# Changing a nanobody against a Proteiniphilum monooxygenase

The target is antibiotic biosynthesis monooxygenase from Proteiniphilum sp. X52.

Target sequence: MAEIEVHSEQLEAYLAAAKEIQQKSLAEEPGVLCLFATQMKEDNNSFRILEIYASQEAYQHHIQTAHFQKYKQGTLHMVKSLKLQDLTPLDRETMKSIFKRMK

Starting nanobody, numbered sequentially along the chain: QVQLQESGGGLVQAGDSLRLSCAASGRISSDDMMGWFRQAPGKEREFVAASGKKDYYPDSVKGRFTISRNNAKNTVYLQMNSLKPEDTAVYYCVAEGVLHEGSKGPRIYEYYWGQGTQVTVSS

The predicted pose of the binder on its target:
């Protein structure tokens, strides 16, 4: 899980960059299973991103890609803070069905 | 907690070379990213170079600029060759510090910026 806060003057630029990396990562990396980005309702400059990778190796590959590095370096001045937490999924069997029900 | 000081800026002619230095005080791990950004008058601050596990450059400086690092001195360098008037900007050093809350705790990233050094390239 990533928790990100951006500078308010950079919000629009950050949203564009975040959309680009999300689209490229899901299109080009089969080891990136989920990038579910959300914005906090009480603070438009704060985000929570649930990231799911097929393995630790898929994660290490992801952070070394050209599109990740373009995102990371291109947005570094926009980011006020970043916090990363490792999480354990509770119900892997149900996860496969979650997005099939979105309409 | 981390202070960054740039040096080596100045006025040069197109085609000249300059080497910028950035010394860090405080705790920065040798694995933490250090890098350079620049800001020209009336423009947004833009990425120039980063040194981490690998070095990264945008196309505008690739092949002309080289980042290097002396971890013993906690210092990062930017070698700028074949300078152009378009390279005129204030150059800022940046560092990404990582704070760990135990072995299983979150990784908290903090960003430190220098005061900047002016590079002016005349034609």
């Amino acid at each position: 899980m990533a928790e990100i806060e951006v500078h308010s003057e950079q919000l629009e630029a950050y949203l564009a960059a975040a959309k680009e990396i999300q689209q490229k990562s899901l299109a080009e990396e089969p080891g990136v299973l989920c990038l579910f980005a959300t914005q906090m309702k009480e603070d438009n400059n704060s985000f929570r991103i649930l990231e799911i990778y097929a393995s630790q190796e898929a994660y290490q590959h992801h952070i070394q890609t050209a599109h990740f590095q373009k995102y990371k370096q291109g947005t570094l001045h926009m980011v006020k803070s970043l916090k990363l937490q490792d999480l354990t999924p509770l119900d892997r069997e149900t996860m496969k069905s979650i997005f099939k029900r979105m309409k | 907690q981390v202070q960054l000081q740039e040096s080596g800026g100045g006025l040069v002619q197109a085609g000249d070379s300059l080497r910028l230095s950035c010394a860090a005080s405080g705790r920065i791990s040798s694995d933490d990213m250090m890098g350079w950004f620049r800001q020209a008058p009336g423009k947004e601050r833009e990425f120039v170079a980063a040194s981490g596990k690998k070095d990264y450059y945008p196309d505008s400086v690739k092949g002309r600029f080289t980042i290097s690092r002396n971890n013993a001195k906690n210092t990062v360098y930017l070698q700028m060759n074949s300078l152009k008037p378009e390279d005129t900007a204030v150059y800022y050093c940046v560092a990404e510090g990582v704070l760990h809350e135990g072995s299983k705790g979150p990784r908290i990233y903090e960003y430190y910026w220098g005061q900047g050094t002016q590079v002016t390239v005349s034609s």

All structures and shifts in binding described here come from computation rather than measurement.

## Trial 1: R107K and Y111E

The binder's Arg107 forms a salt bridge with target Asp86 and meets Leu84 through packing and a backbone hydrogen bond. Its Tyr111 hydrogen-bonds to target Lys72 and rests on Leu76 and Val79. R107K and Y111E alter both, and the predicted grip is greatly loosened. No reliable pose emerges, so neither change can be singled out.

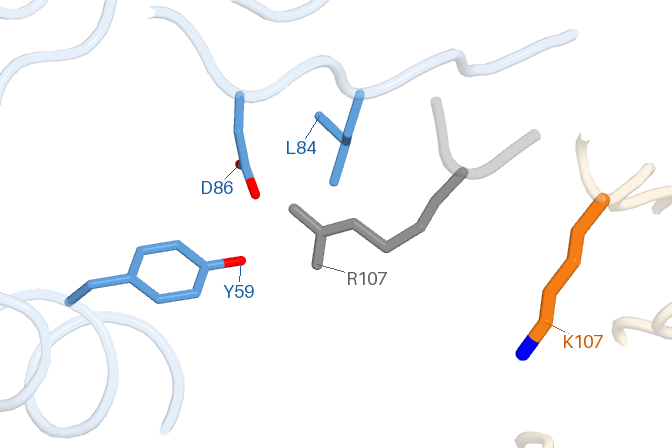
R107K overlaid on the earlier pose, with the old side chain gray, the new one orange, and target Tyr59, Leu84 and Asp86 blue. These views use one predicted model apiece and draw its polar contacts as dashes; the description keeps to bonds found in a majority of the models.

## Trial 2: V94R, R107I and Y109K

Arg107 is replaced along with Val94, which touches target Leu76, and Tyr109, which covers target Leu82 and Leu84. With these changes installed, the binder is expected to prove far inferior. Its placement is uncertain, but putting charges beside leucines may be costly.

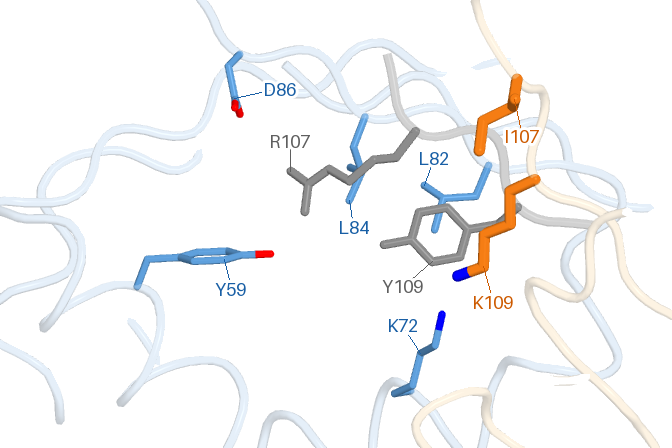
R107I and Y109K overlaid on the earlier pose, near target Leu82, Leu84 and Asp86.

## Trial 3: A50Y and R107Q

The binder's Ala50 only grazes target Gln73, while Arg107 supplies the charge opposite target Asp86. According to the prediction, this variant binds worse than the best design so far. Its pose is unresolved, leaving crowding at 50 and the loss of arginine as possible causes.

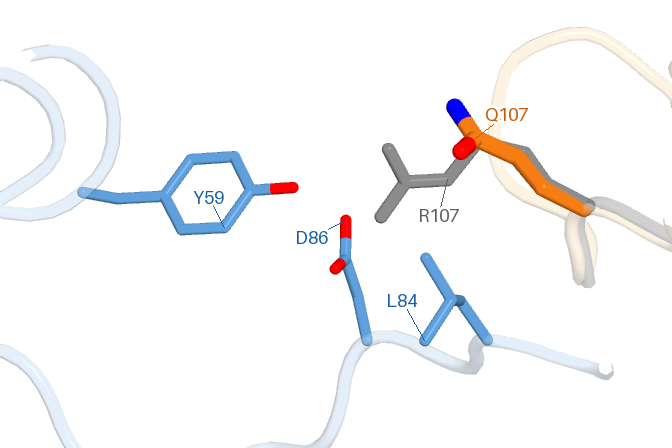
R107Q beside target Tyr59, Leu84 and Asp86.

## Trial 4: P106W and Y109F

The binder's Pro106 lies against target Lys83 and Gln85, and Tyr109 against target Leu82 and Leu84. The thing to know about this pair of changes is that it leaves the predicted interaction about as strong. Phe109 keeps tyrosine's contacts, suggesting that the hydroxyl is dispensable. Trp106 also reaches target Glu3, but the pair is not kept.

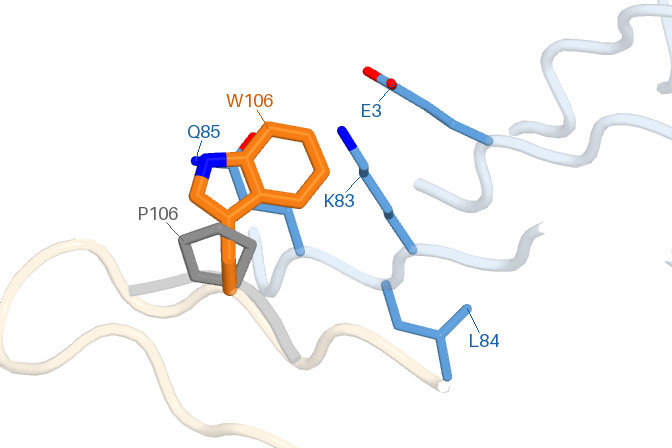
P106W beside target Glu3, Lys83 and Gln85.

## Trial 5: Y56H and Y109A

The binder's Tyr56 leans on target Gln69, and Tyr109 on target Leu82 and Leu84. Once histidine and alanine are introduced, the binder becomes weaker in the prediction. There is no dependable structure, though alanine is probably too small to cover both leucines.

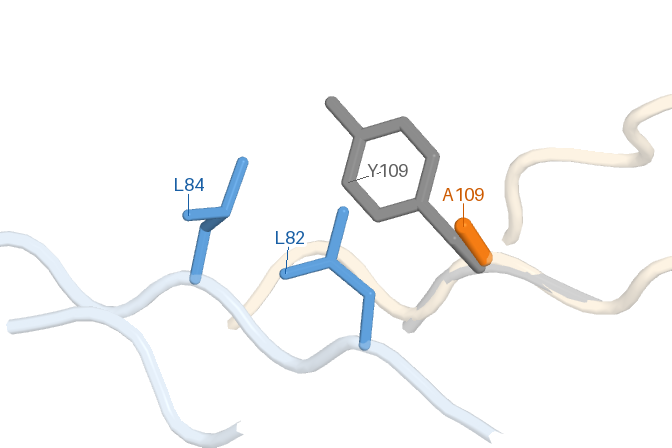
Y109A beside target Leu82 and Leu84.

## Trial 6: D31L and Y109F

Asp31, in the binder's CDR1 loop, has no lasting target contact, while Tyr109 sits on the target's leucine pair. Upon these changes, the complex is predicted to form more readily, and both are carried forward. Phe109 preserves the packing and a backbone hydrogen bond to target Leu82, and Leu31 finds no steady partner, so the contacts do not explain the gain.

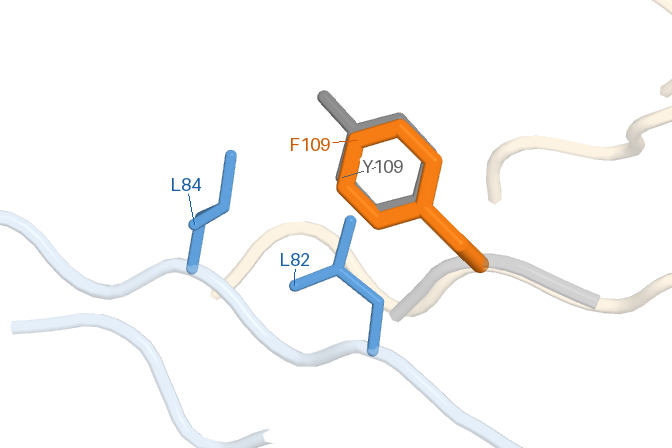
Y109F beside target Leu82 and Leu84.

## Trial 7: Y56T, F109W and Y111L

Three binder rings are replaced: Tyr56 on target Gln69, Phe109 on the leucine pair, and Tyr111 on target Leu76 and Val79. The modelled grip is thereby much loosened. Without a trustworthy pose, lost packing at 56 and excess bulk at 109 remain conjectures.

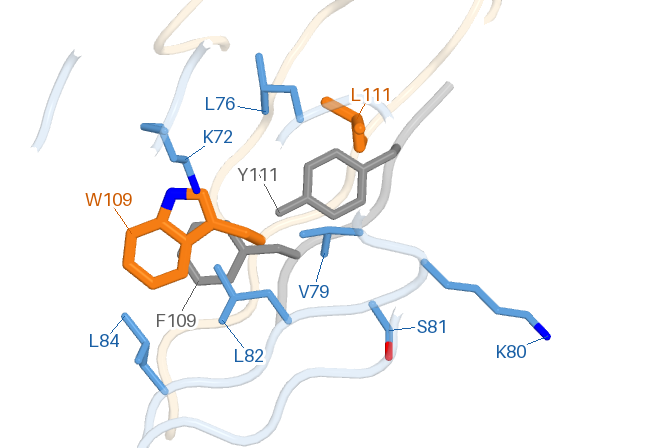
F109W and Y111L near target Leu76, Val79, Leu82 and Leu84.

## Trial 8: G97T and P106L

In the binder's CDR3 loop, Gly97 has no regular target partner, and Pro106 touches target Lys83 and Gln85. With threonine and leucine installed, the binder is expected to prove superior, and both stay.

Leu106 contacts target Gln85, while Thr97 makes no steady contact. Two hydrogen bonds appear nearby, from the backbone of binder Lys104 to target Gln85 and between the backbones of binder Gly105 and target Asp86. Either change may help the loop settle along the target's strand.

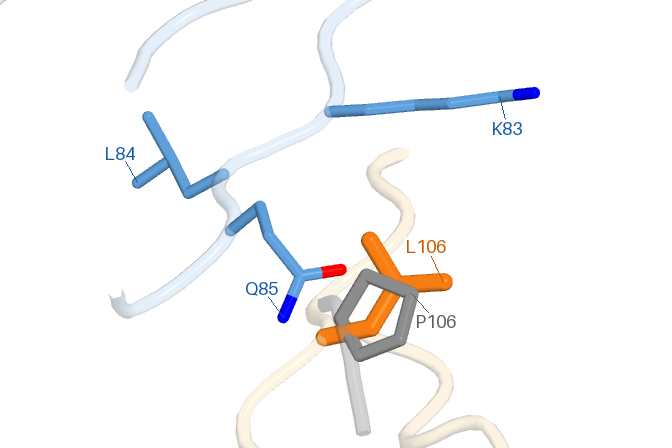
P106L beside target Lys83, Leu84 and Gln85.

## Trial 9: L106Q and F109I

The binder's Leu106 rests on target Gln85, and Phe109 on the leucine pair. According to the prediction, this variant binds worse than the best design so far. Both replacements retain those partners, Gln106 adds target Lys83, and binder Arg107 regains its original salt bridge. However, binder Met33 and Val94 leave target Leu76, and Phe37 leaves target His77, suggesting a shift in seating.

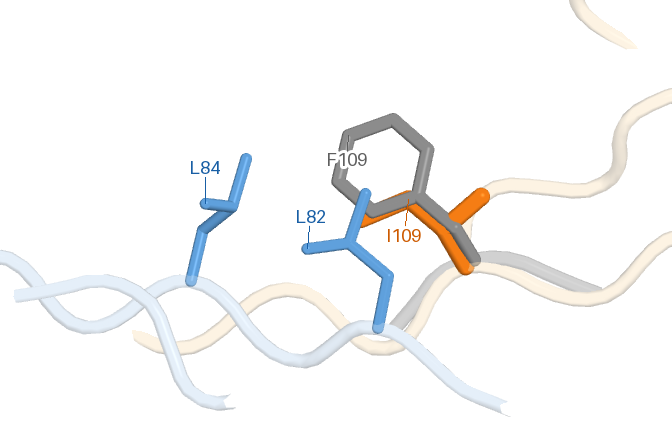
F109I beside target Leu82 and Leu84.

## Trial 10: Y56S and F109V

Smaller residues replace the binder's Tyr56, on target Gln69, and Phe109, on the leucine pair. Together they weaken the predicted interaction. Ser56 merely brushes target Gln73, Val109 no longer reaches target Leu84, and binder Met33 and Val94 lose target Leu76. The shorter side chains apparently cover too little surface.

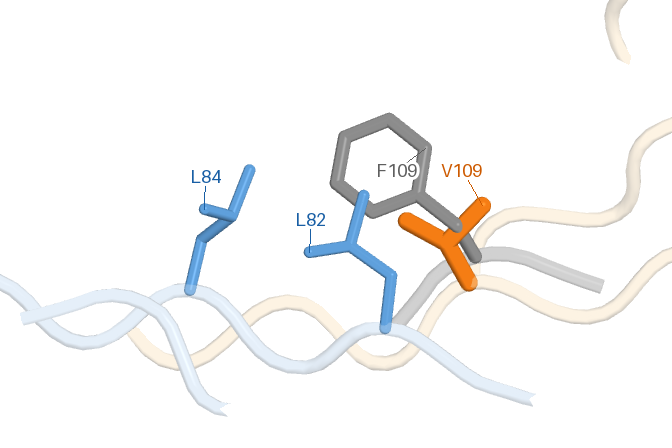
F109V beside target Leu82 and Leu84.

## Trial 11: L106Y, R107K and I108R

The binder's Leu106 and Ile108 touch target Gln85 and Lys83, respectively. Its Arg107 now hydrogen-bonds to target Tyr59 while lying on Leu84. Once all three are replaced, the binder becomes weaker in the prediction. Lys107 keeps only the backbone bond to target Leu84, and Tyr106 and Arg108 both meet target Lys83. Lost arginine contacts at 107 and like charges at 108 could each contribute.

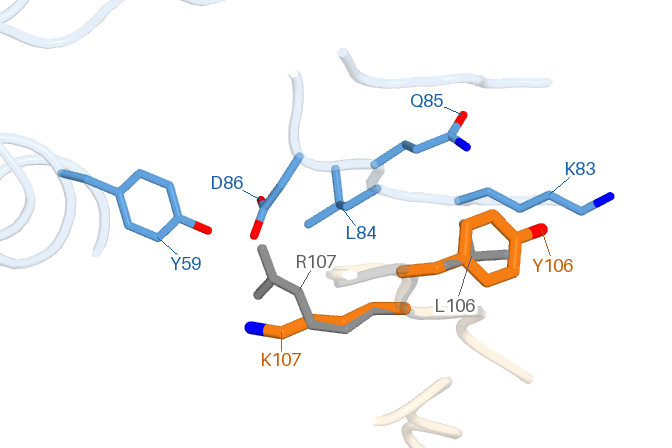
R107K and L106Y near target Tyr59, Lys83, Leu84 and Gln85.

## Trial 12: V94I and Y111M

The binder's Val94 and Tyr111 share target Leu76, and the tyrosine also engages target Lys72 and Val79. Upon these changes, the complex is predicted to form less readily. Met111 retains only Leu76, which Ile94 scarcely reaches and binder Trp113 loses. Thinner packing and the missing hydrogen bond at 111 are plausible causes.

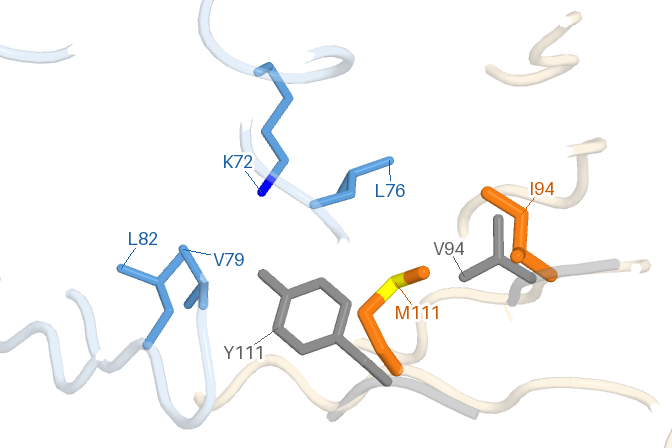
Y111M and V94I near target Lys72, Leu76 and Val79.

## Trial 13: K53S, R107Y and I108Q

The binder is altered at Lys53, which skims target Gln60, at Arg107, which engages target Tyr59 and Leu84, and at Ile108, which touches target Lys83. Its computed grip is sharply loosened. Ser53 has no steady contact, while Tyr107 and Gln108 keep the packing. The lost bond to target Tyr59 may matter, but hardly explains so large a drop.

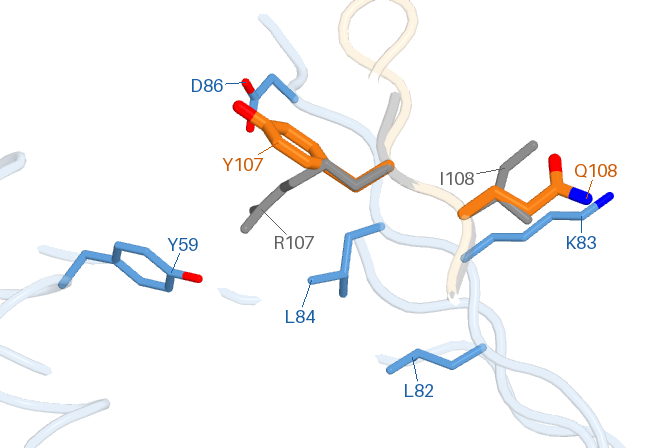
R107Y and I108Q near target Tyr59, Lys83 and Leu84.

## Trial 14: F109G and Y111L

The binder's Phe109 covers the leucine pair, and Tyr111 meets target Lys72, Leu76 and Val79. With glycine and leucine installed, the binder is expected to prove far inferior. It cannot be placed reliably, but losing the side chain at 109 and the polar group at 111 probably removes useful contacts.

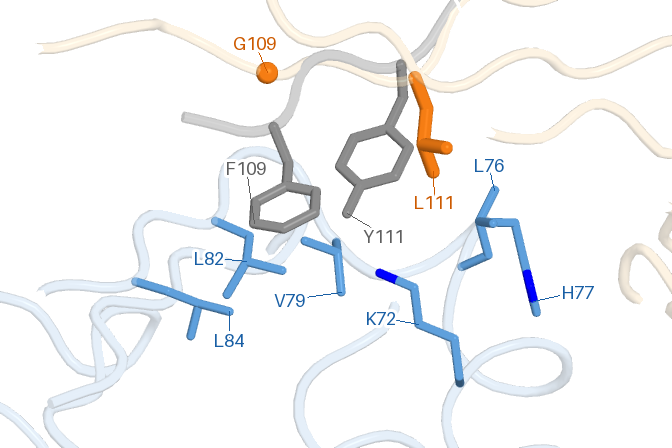
Y111L and F109G overlaid on the earlier pose, near target Leu76, Leu82 and Leu84.

## Trial 15: V94Y and Y111K

The binder's Val94 and Tyr111 both lie against Leu76 on a target helix. According to the prediction, this variant binds about as well as the best design so far, which stays unchanged. Both new residues touch Leu76; Tyr94 also hydrogen-bonds to target Gln73, and Lys111 to the target backbone at Leu76 and Val79. These bonds may offset the departure of binder Met33 and Trp113 from Leu76.

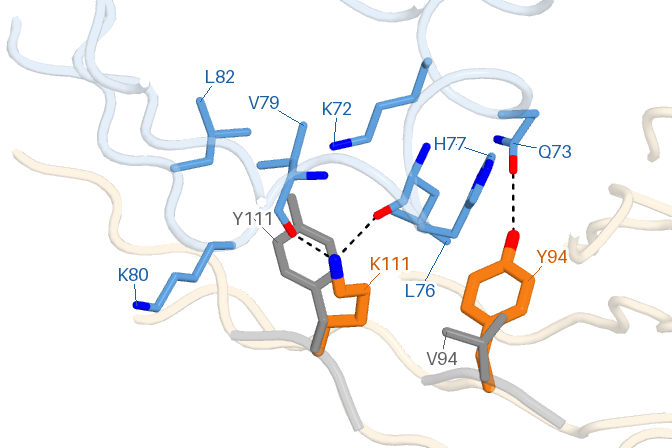
Y111K and V94Y near target Gln73, Leu76 and Val79.

## Trial 16: D55P, Y56F and Y111N

The binder's Asp55 has no steady contact, Tyr56 touches target Gln69, and Tyr111 engages target Lys72, Leu76 and Val79. The thing to know about these changes is that they strengthen the predicted interaction, and all are kept.

Phe56 spreads across target Gln69, Lys70 and Gln73. Asn111 touches target Leu76 and hydrogen-bonds to its backbone, although binder Met33 and Trp113 lose that leucine. Pro55 has no steady contact but might stiffen the CDR2 loop. No one change can take the credit.

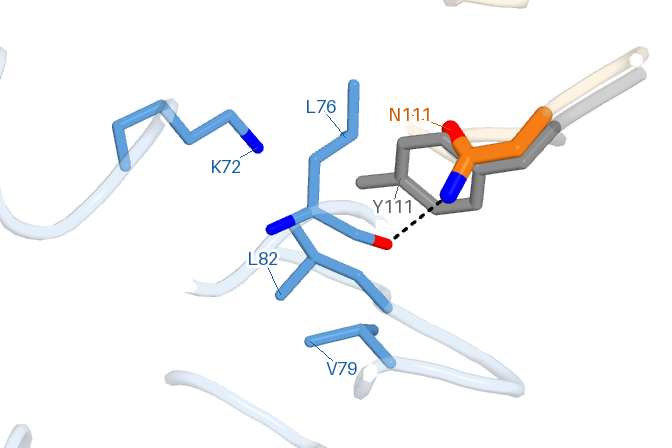
Y111N beside target Lys72, Leu76 and Val79.

## Trial 17: F56L and G105N

The binder's Phe56 spans target Gln69, Lys70 and Gln73, and Gly105 pairs its backbone with that of target Asp86. Once leucine and asparagine are introduced, the binder becomes much weaker in the prediction. Those contacts persist, and Asn105 adds packing against Asp86, so they do not explain the fall. The flat ring or glycine's backbone freedom may matter.

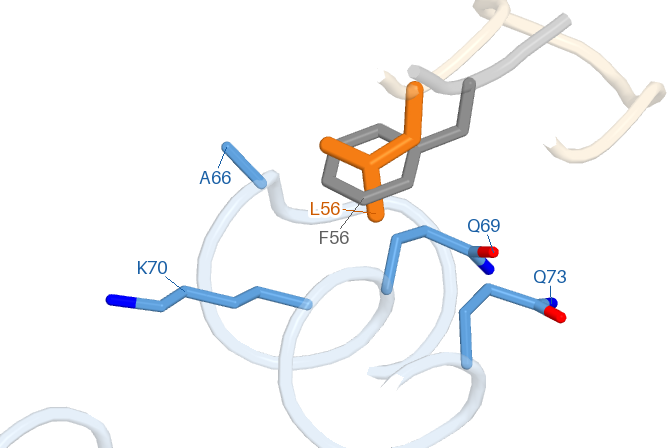
F56L beside target Gln69, Lys70 and Gln73.

## Trial 18: F56E and L106Q

Polar residues replace the binder's Phe56, on the target helix, and Leu106, on target Gln85. Upon these changes, the complex is predicted to form less readily. Both keep their partners and add hydrogen bonds, to target Gln73 and Gln85 respectively, while binder Met33 replaces Phe37 against target Leu76. Stripping water from the polar groups may cost more than the bonds repay.

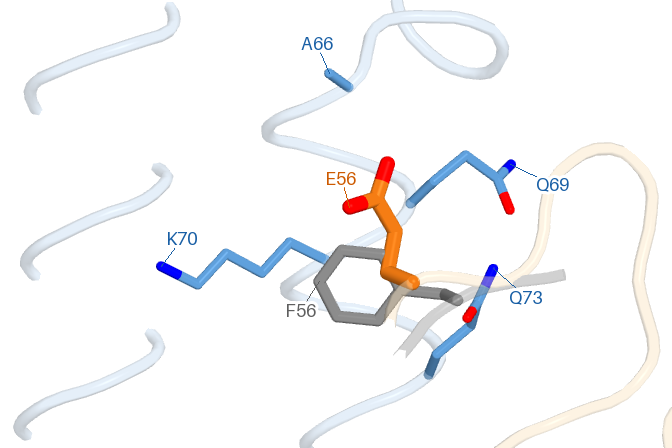
F56E near target Gln69, Lys70 and Gln73, with the old binder overlaid on the new pose.

## The resulting design

The best design comes from trial 16 and carries D31L, D55P, Y56F, G97T, P106L, Y109F and Y111N. It is predicted to bind far better than the starting nanobody, through a confidently modelled interface.

Final sequence: QVQLQESGGGLVQAGDSLRLSCAASGRISSLDMMGWFRQAPGKEREFVAASGKKPFYPDSVKGRFTISRNNAKNTVYLQMNSLKPEDTAVYYCVAETVLHEGSKGLRIFENYWGQGTQVTVSS

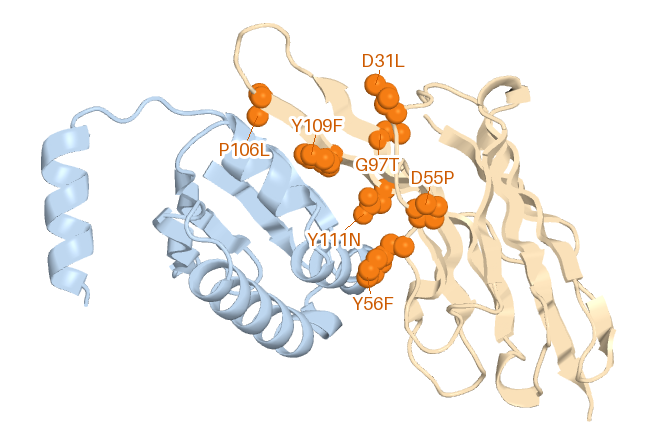
The final complex, with the target pale blue, the binder pale orange and the changed side chains as orange spheres.

## What this target wants from a binder

Along target residues Leu82 to Asp86, the predictions favor a CDR3 loop that forms backbone hydrogen bonds through binder positions 104, 105, 107 and 109. They favor phenylalanine at 109 across target Leu82 and Leu84, and arginine at 107 reaching target Tyr59, supported by binder Gly105, Leu106 and Ile108.

On the target helix from Gln69 to His77, they favor phenylalanine at binder position 56 and an uncharged or positive hydrogen-bond donor, such as asparagine, at 111. The binder's Phe37, Phe47, Ala50, Val94 and Trp113 supply nonpolar packing, and its Glu96 pairs with target Lys72.

The predictions disfavor designs that replace Arg107, lose the phenyl ring at 56 or 109, or put glutamate, leucine or methionine at 111. Because every trial combines changes, these preferences are inferences, and extra contacts alone do not ensure better predicted binding.